Student: The target is a phage-related protein from Bacillota: MFNKKNNIFVRTPDLKLQTYHTSGGKDLIIEYLDSLPKDESALGYAILEMLANRGFEALEALETRQVRGKLWEIKFRRKNRIFYAVVEDGCVYLLHACKKQKGKAEIHEIETALQRMKEIL

The starting minibinder is: ERSYLDIFREIFEEAARRSGSPRARRVLPVLRELGEELFAGNEDDPEVQGYLLEFFEKLMSRYEDQ

Predicted structure:
Amino acid sequence: MFNKKNNIFVRTPDLKLQTYHTSGGKDLIIEYLDSLPKDESALGYAILEMLANRGFEALEALETRQVRGKLWEIKFRRKNRIFYAVVEDGCVYLLHACKKQKGKAEIHEIETALQRMKEIL
Amino acid sequence: ERSYLDIFREIFEEAARRSGSPRARRVLPVLRELGEELFAGNEDDPEVQGYLLEFFEKLMSRYEDQ
């Protein structure tokens, strides 16, 4: 329930969760989740629903780790992670999703997330 | 007959009983509410409900006897 009409909900529902899109409008987080096997994809979608409903509050219940500065990650089933930053008013902005990598490939994934974070501030 | 939601509630109650930390007291109610919504929203897909149960069990286990 995004917006109770009778008393308390002053923020707009669309500000609890945002996902990174290309300039052409492709949602890169959804694209990643749709590429996964059902057991992983189902949990990825569950995480998005939790964030859409509770924003920052859901993050405390999830498995998270600070990566660098304002950049954090949510970890889930079979080495998946979703990089994110918390922006205004408890809104969670999902920046990049991938499997945990090793070495230079891992640095590349982190750099991708950092670059996207700078684009949205 | 017990639904996945009934099973989740039973596991939540056991986790809450075994967890006394200030962090657990803050986080477990959020997990309960989110679990309630997710199980209800997926009542027509038993395979997904199985994945959800495993997921929430893992999240809740982080607060047991710590």

Where do they meet?

Tutor: Binder helices 2 and 3 cover a nonpolar target patch including A42, L43, A46, I47, M50 and A61, bordered by charged K38, R54, E60 and R77. All structures here are predicted, and the binding outcomes are computed from them rather than measured.

Student: The start is our first baseline. V27 touches target E60 and A61, L31 touches A61, and E37 hydrogen-bonds to N53. Does V27E+L31F+E37W lose predicted affinity?

Tutor: Yes, heavily. No reliable pose emerges, though E27 may repel target E60.

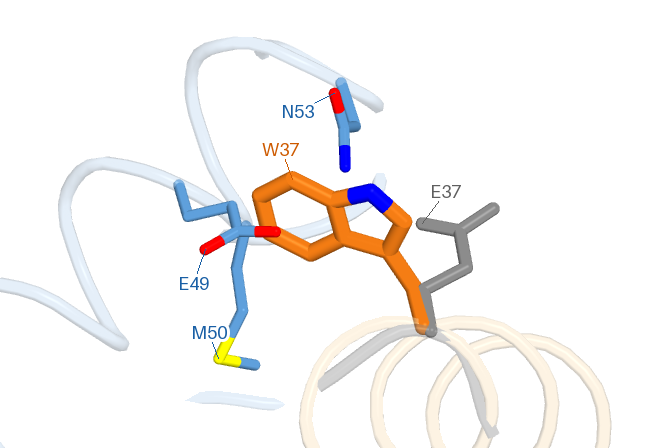
E37W overlaid on the baseline pose, with the old side chain gray, the new orange, and target E49, M50 and N53 blue. Each close-up shows one of several predicted models, with close polar atoms joined by dashes; the text counts only contacts that most of the models share.

Student: E37 bonds to target N53, L38 covers A46, E49 and M50, and E47 pairs with K38. Does E37Q+L38F+E47R gain or lose modelled affinity?

Tutor: It loses a great deal, with no dependable pose. Arginine plausibly repels target K38.

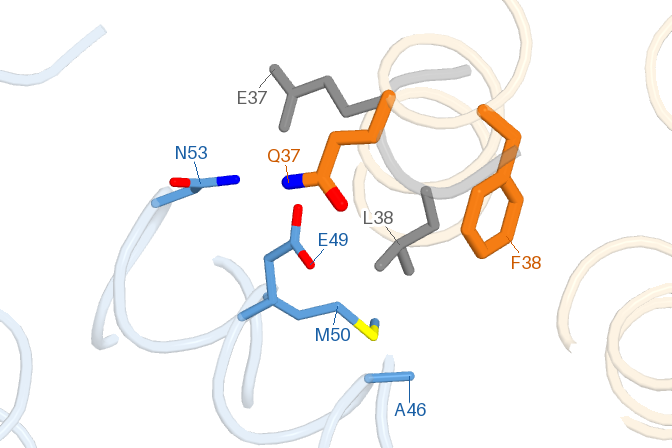
L38F and E37Q overlaid near target A46, M50 and N53.

Student: R26 pairs with target E60, L38 and F56 touch M50, and R62 bonds to A61's backbone. Would R26W+L38E+F56I+R62H strengthen predicted binding?

Tutor: No, it weakens sharply, leaving placement uncertain. Burying glutamate against the nonpolar patch is probably costly.

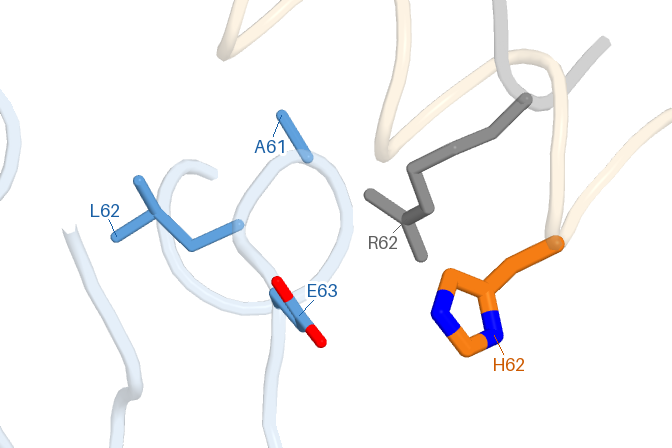
R62H overlaid near target A61, L62 and E63.

Student: L31 meets target A61, Y51 meets K38 and D39, F55 meets L43 and I47, and F56 meets M50. Does L31F+Y51P+F55L+F56Y push computed affinity up or down?

Tutor: Far down, without a convincing pose. Proline may disrupt binder helix 3.

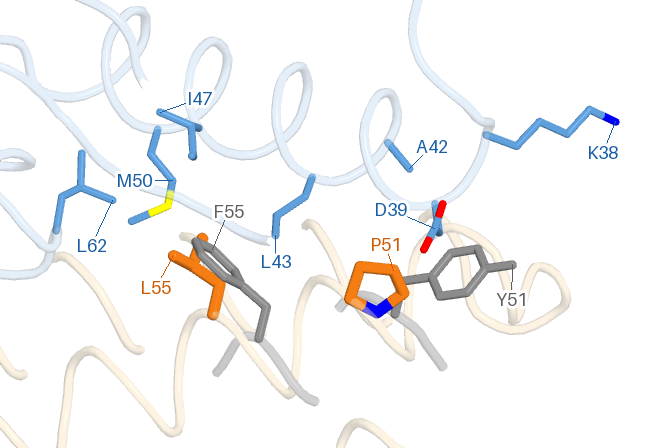
F55L and Y51P with target K38, D39, L43 and I47.

Student: V30 grazes target E57 and A61, L38 covers A46, E54 pairs with R77, and R62 bonds to A61. Does V30F+L38F+E54W+R62E lose expected affinity?

Tutor: Yes, severely, and docking is unresolved. Added bulk and a forfeited salt bridge could both contribute.

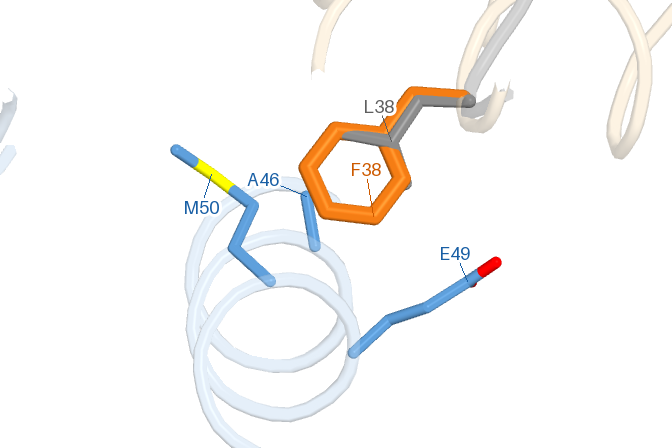
L38F overlaid near target A46, E49 and M50.

Student: R26 and E47 pair with target E60 and K38, while V48 touches A42. Is R26K+E47M+V48A a predicted gain or loss?

Tutor: A large loss, with no trustworthy pose. Methionine cannot form a salt bridge, and alanine may leave a gap.

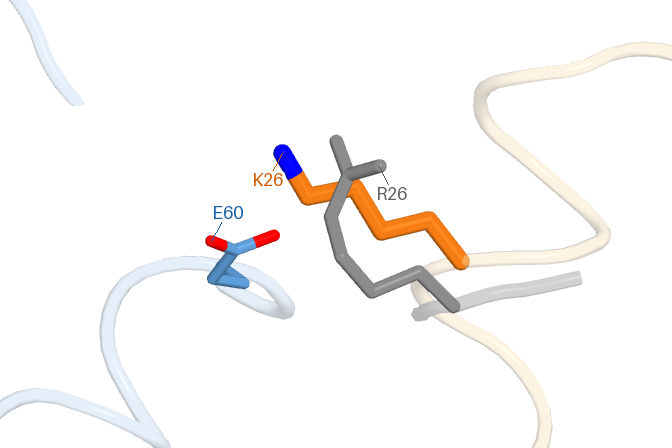
R26K with target E60.

Student: L34 and L38 share target M50, D45 pairs with K38, and L59 touches L62. Would L34M+L38F+D45S+L59Q strengthen modelled binding?

Tutor: No, it weakens greatly. M34 and F38 still reach target M50, but S45 loses the salt bridge and Q59 only skims L62. Binder V48 also leaves target A42, suggesting wider loosening.

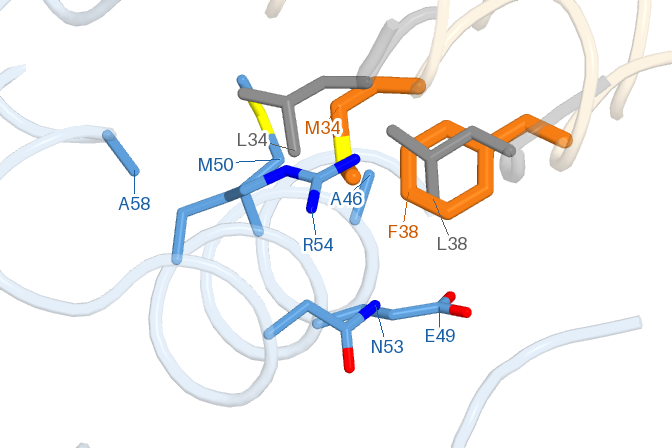
L38F and L34M with target A46, M50 and R54.

Student: L38 and F56 contact target M50, while E47 and E54 pair with K38 and R77. Which way does L38N+E47Q+E54Y+F56Y move predicted affinity?

Tutor: Steeply down, with no settled pose. Removing two acids probably costs their attraction to the target's basic residues.

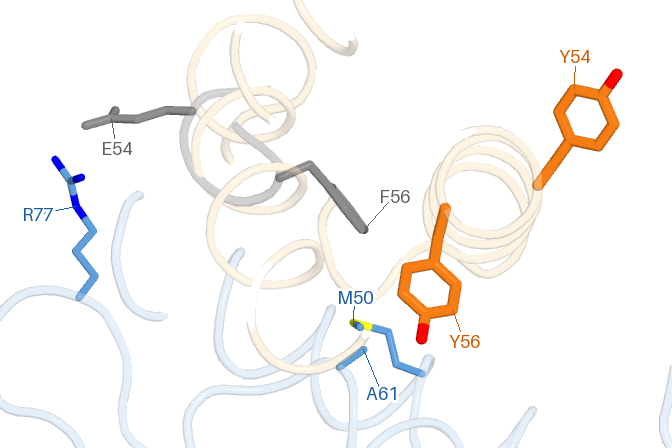
E54Y and F56Y overlaid near target M50, A61 and R77.

Student: E47 pairs with target K38, Y51 touches K38 and D39, and K58 grazes E63. Does E47D+Y51E+K58Y lose computed affinity?

Tutor: Yes, by a lot, although E51 pairs with target R77 and Y58 bonds to E63. Shorter D47 loses target K38, and E51 approaches like-charged D39, which may outweigh those gains.

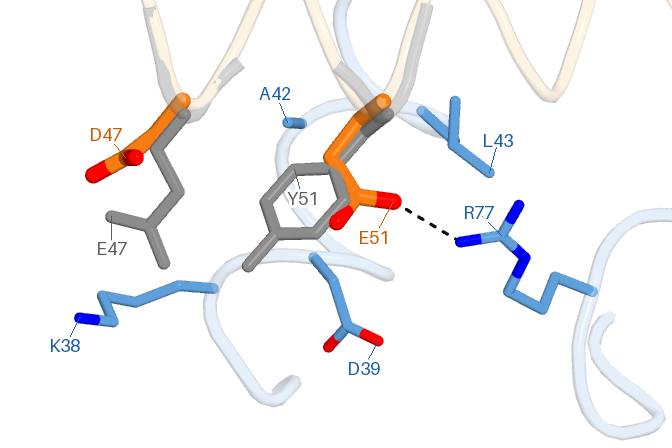
Y51E and E47D with target K38, D39 and R77.

Student: L34 touches target M50, R54 and A58, V48 touches A42, and M60 has no steady partner. Does L34M+V48I+M60F gain or lose predicted affinity?

Tutor: It gains, and this mutant becomes the baseline. M34 keeps the same partners, I48 adds target K38, and F60 makes no steady contact. Isoleucine's extra carbon may help, though nothing isolates it. Meanwhile, binder E37 and F56 lose target N53 and M50.

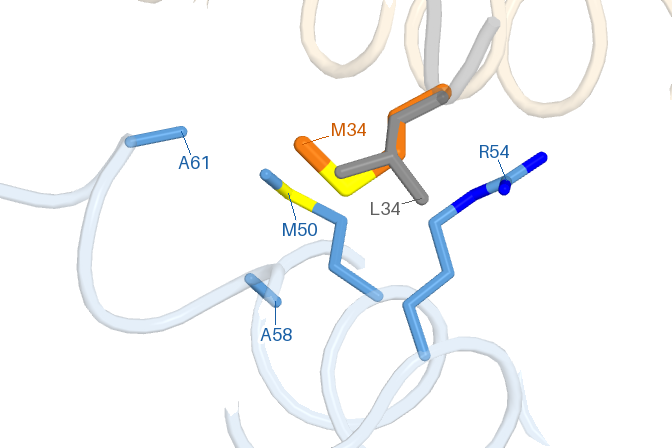
L34M with target M50, R54 and A58.

Student: R23 bonds to target E60's backbone, L38 covers A46, and N42 lacks a steady partner. Would R23I+L38M+N42D strengthen expected binding?

Tutor: No, it becomes much weaker, with placement unclear. Isoleucine's inability to supply that hydrogen bond may matter.

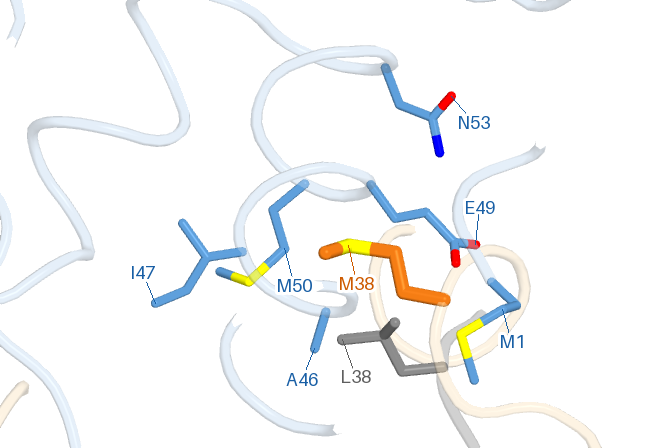
L38M overlaid near target A46, E49 and M50.

Student: P22 has no stable contact, V27 touches target E60 and A61, and Y63 brushes E60. Does P22E+V27I+Y63N send modelled affinity up or down?

Tutor: Far down. Without a reliable pose, contacts cannot explain why.

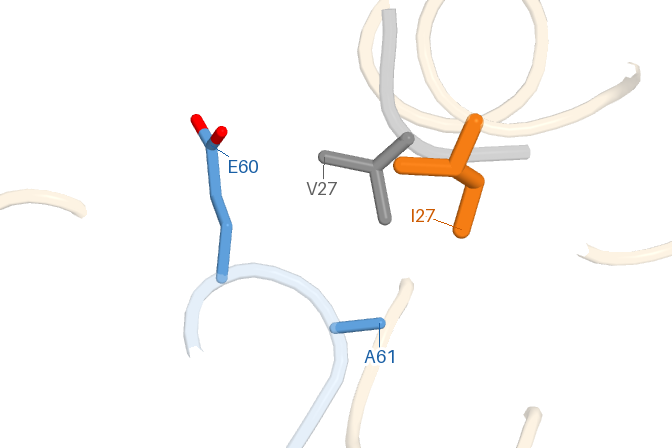
V27I overlaid near target E60 and A61.

Student: E37 now pairs with target R54, Y63 brushes E60, and S3 and E64 lack steady partners. Does S3T+E37K+Y63N+E64A lose predicted affinity?

Tutor: No, it gains, and all four replacements enter the baseline. N63 rests against target A61 and hydrogen-bonds to its backbone, while K37 merely grazes N53. Binder V30 and M34 pick up target R54 and N53, R62 trades its A61 bond for packing against E63, and K58 loses a salt bridge to E63. The small amide may suit that backbone, but the previous mutant also carries Y63N, so it guarantees nothing.

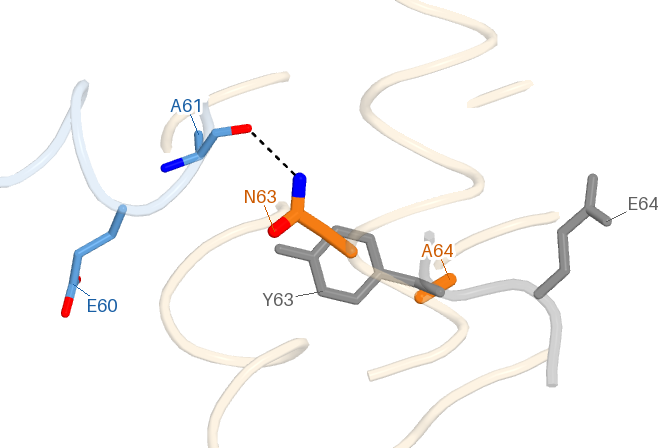
Y63N and E64A near target E60 and A61, with the old binder overlaid on the new pose.

Student: L38 and F56 touch target M50, E47 pairs with K38, and R62 touches E63. Is L38W+E47R+F56L+R62K a computed gain or loss?

Tutor: A major loss, without credible docking. Crowding by tryptophan and repulsion from target K38 are plausible causes.

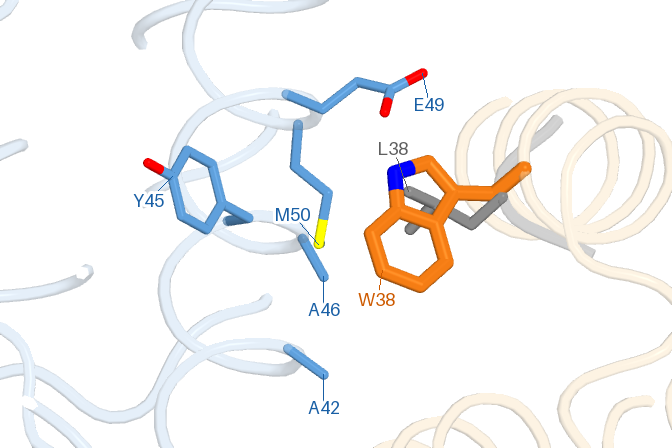
L38W overlaid near target Y45, A46 and M50.

Student: V30, L31 and L38 touch target R54, A61 and M50 respectively, and L52 skims L43 and A46. Would V30A+L31A+L38Y+L52K strengthen predicted binding?

Tutor: No, it weakens drastically, and the pose is uncertain. The alanines probably thin the packing, while lysine brings charge toward the nonpolar patch.

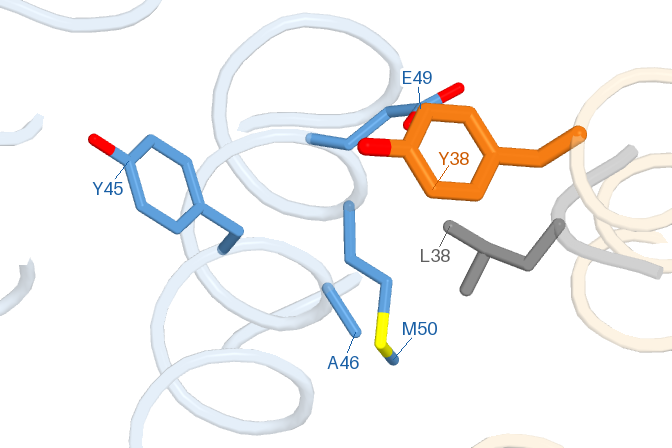
L38Y overlaid near target Y45, A46 and M50.

Student: R23 bonds to target E60, L31 touches A61, K37 grazes N53, and E47 pairs with K38. Does R23M+L31W+K37Q+E47I raise or lower expected affinity?

Tutor: It lowers it greatly, leaving no clear pose. Tryptophan may not fit, and two polar anchors are removed.

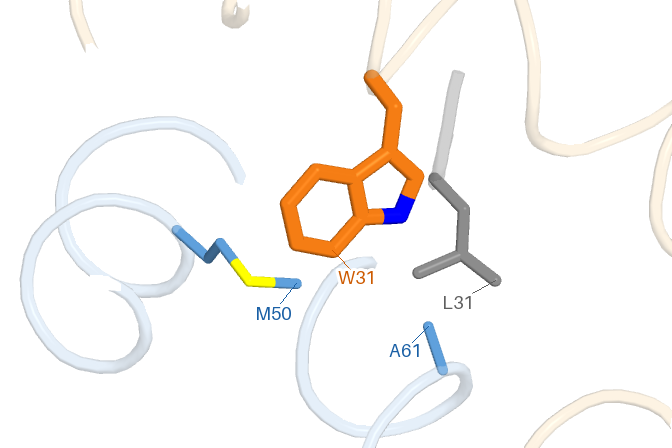
L31W overlaid near target M50 and A61.

Student: V27 touches target E60 and A61, M34 spans M50, N53 and R54, and N63 bonds to A61. Does V27I+M34F+N63H lose modelled affinity?

Tutor: Yes, though less dramatically. All three keep their partners and H63 adds a bond to target E60's backbone, but binder L38 loses target E49 and M50, and V30 loses R54. The rigid F34 ring may displace its neighbours.

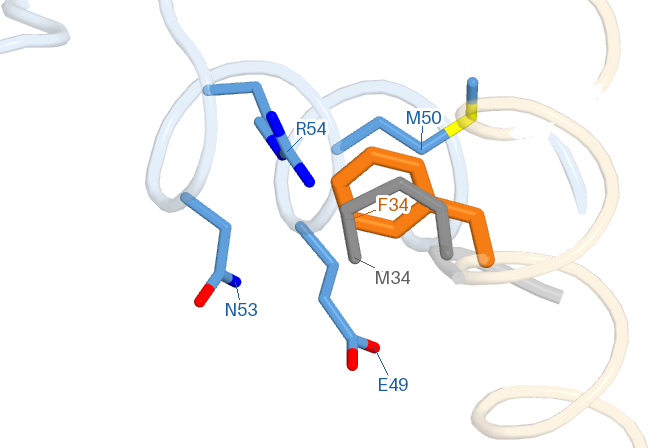
M34F with target M50, N53 and R54.

Student: V30 touches target R54, E33 pairs with it, and F55 covers L43, I47 and M50. Does V30T+E33P+F55Y gain or lose predicted affinity?

Tutor: It loses heavily, with no dependable placement. Proline may distort binder helix 2, and tyrosine may bury an unpaired hydroxyl.

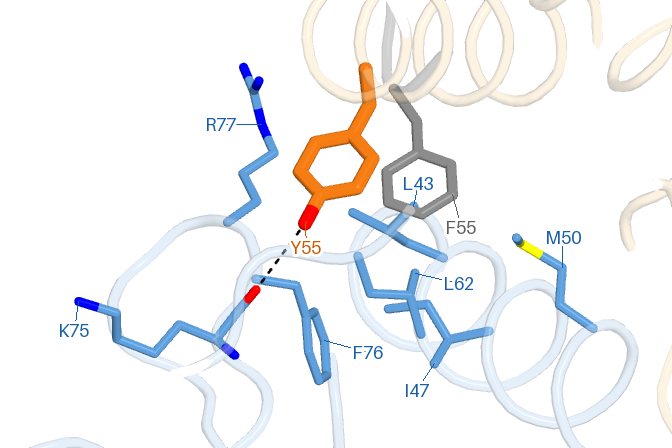
F55Y with target L43, I47 and M50.

Student: Which design comes out best?

Tutor: The one carrying S3T+L34M+E37K+V48I+M60F+Y63N+E64A, predicted to bind far better than the start: ERTYLDIFREIFEEAARRSGSPRARRVLPVLREMGEKLFAGNEDDPEIQGYLLEFFEKLFSRNADQ

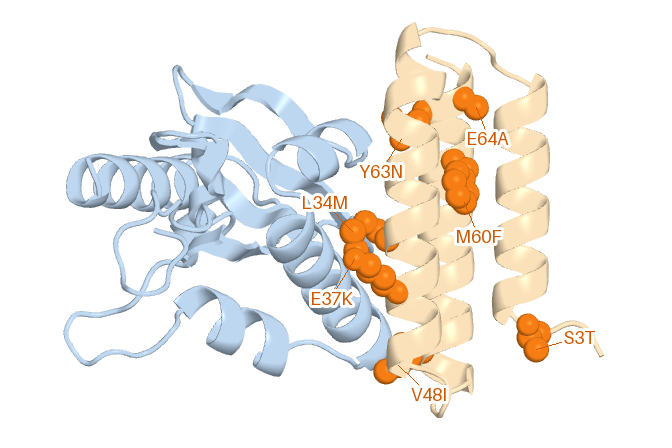
The final complex, with the target pale blue, the binder pale orange, and side chains differing from the start as orange spheres.

Student: What does this target want from a binder?

Tutor: The predictions favor a closely fitted nonpolar centre: flexible M34 and medium-sized L38 around target M50, I48 against A42, aromatic F55 and F56 over the L43, I47 and M50 patch, and aliphatic V27, L31 and L59 by A61 and L62.

Around it, they favor complementary charges: binder D45 and E47 for target K38, E33 for R54, E54 for R77, and R26 for E60. Binder R23 and N63 supply hydrogen bonds to the target backbone at E60 and A61.

They disfavor mid-helix prolines, polar groups in the centre and bulky rings at binder position 31. Every mutant replacing L38 or E47 fares far worse, so keeping both is prudent. Because replacements always come in groups, each of these preferences remains an inference.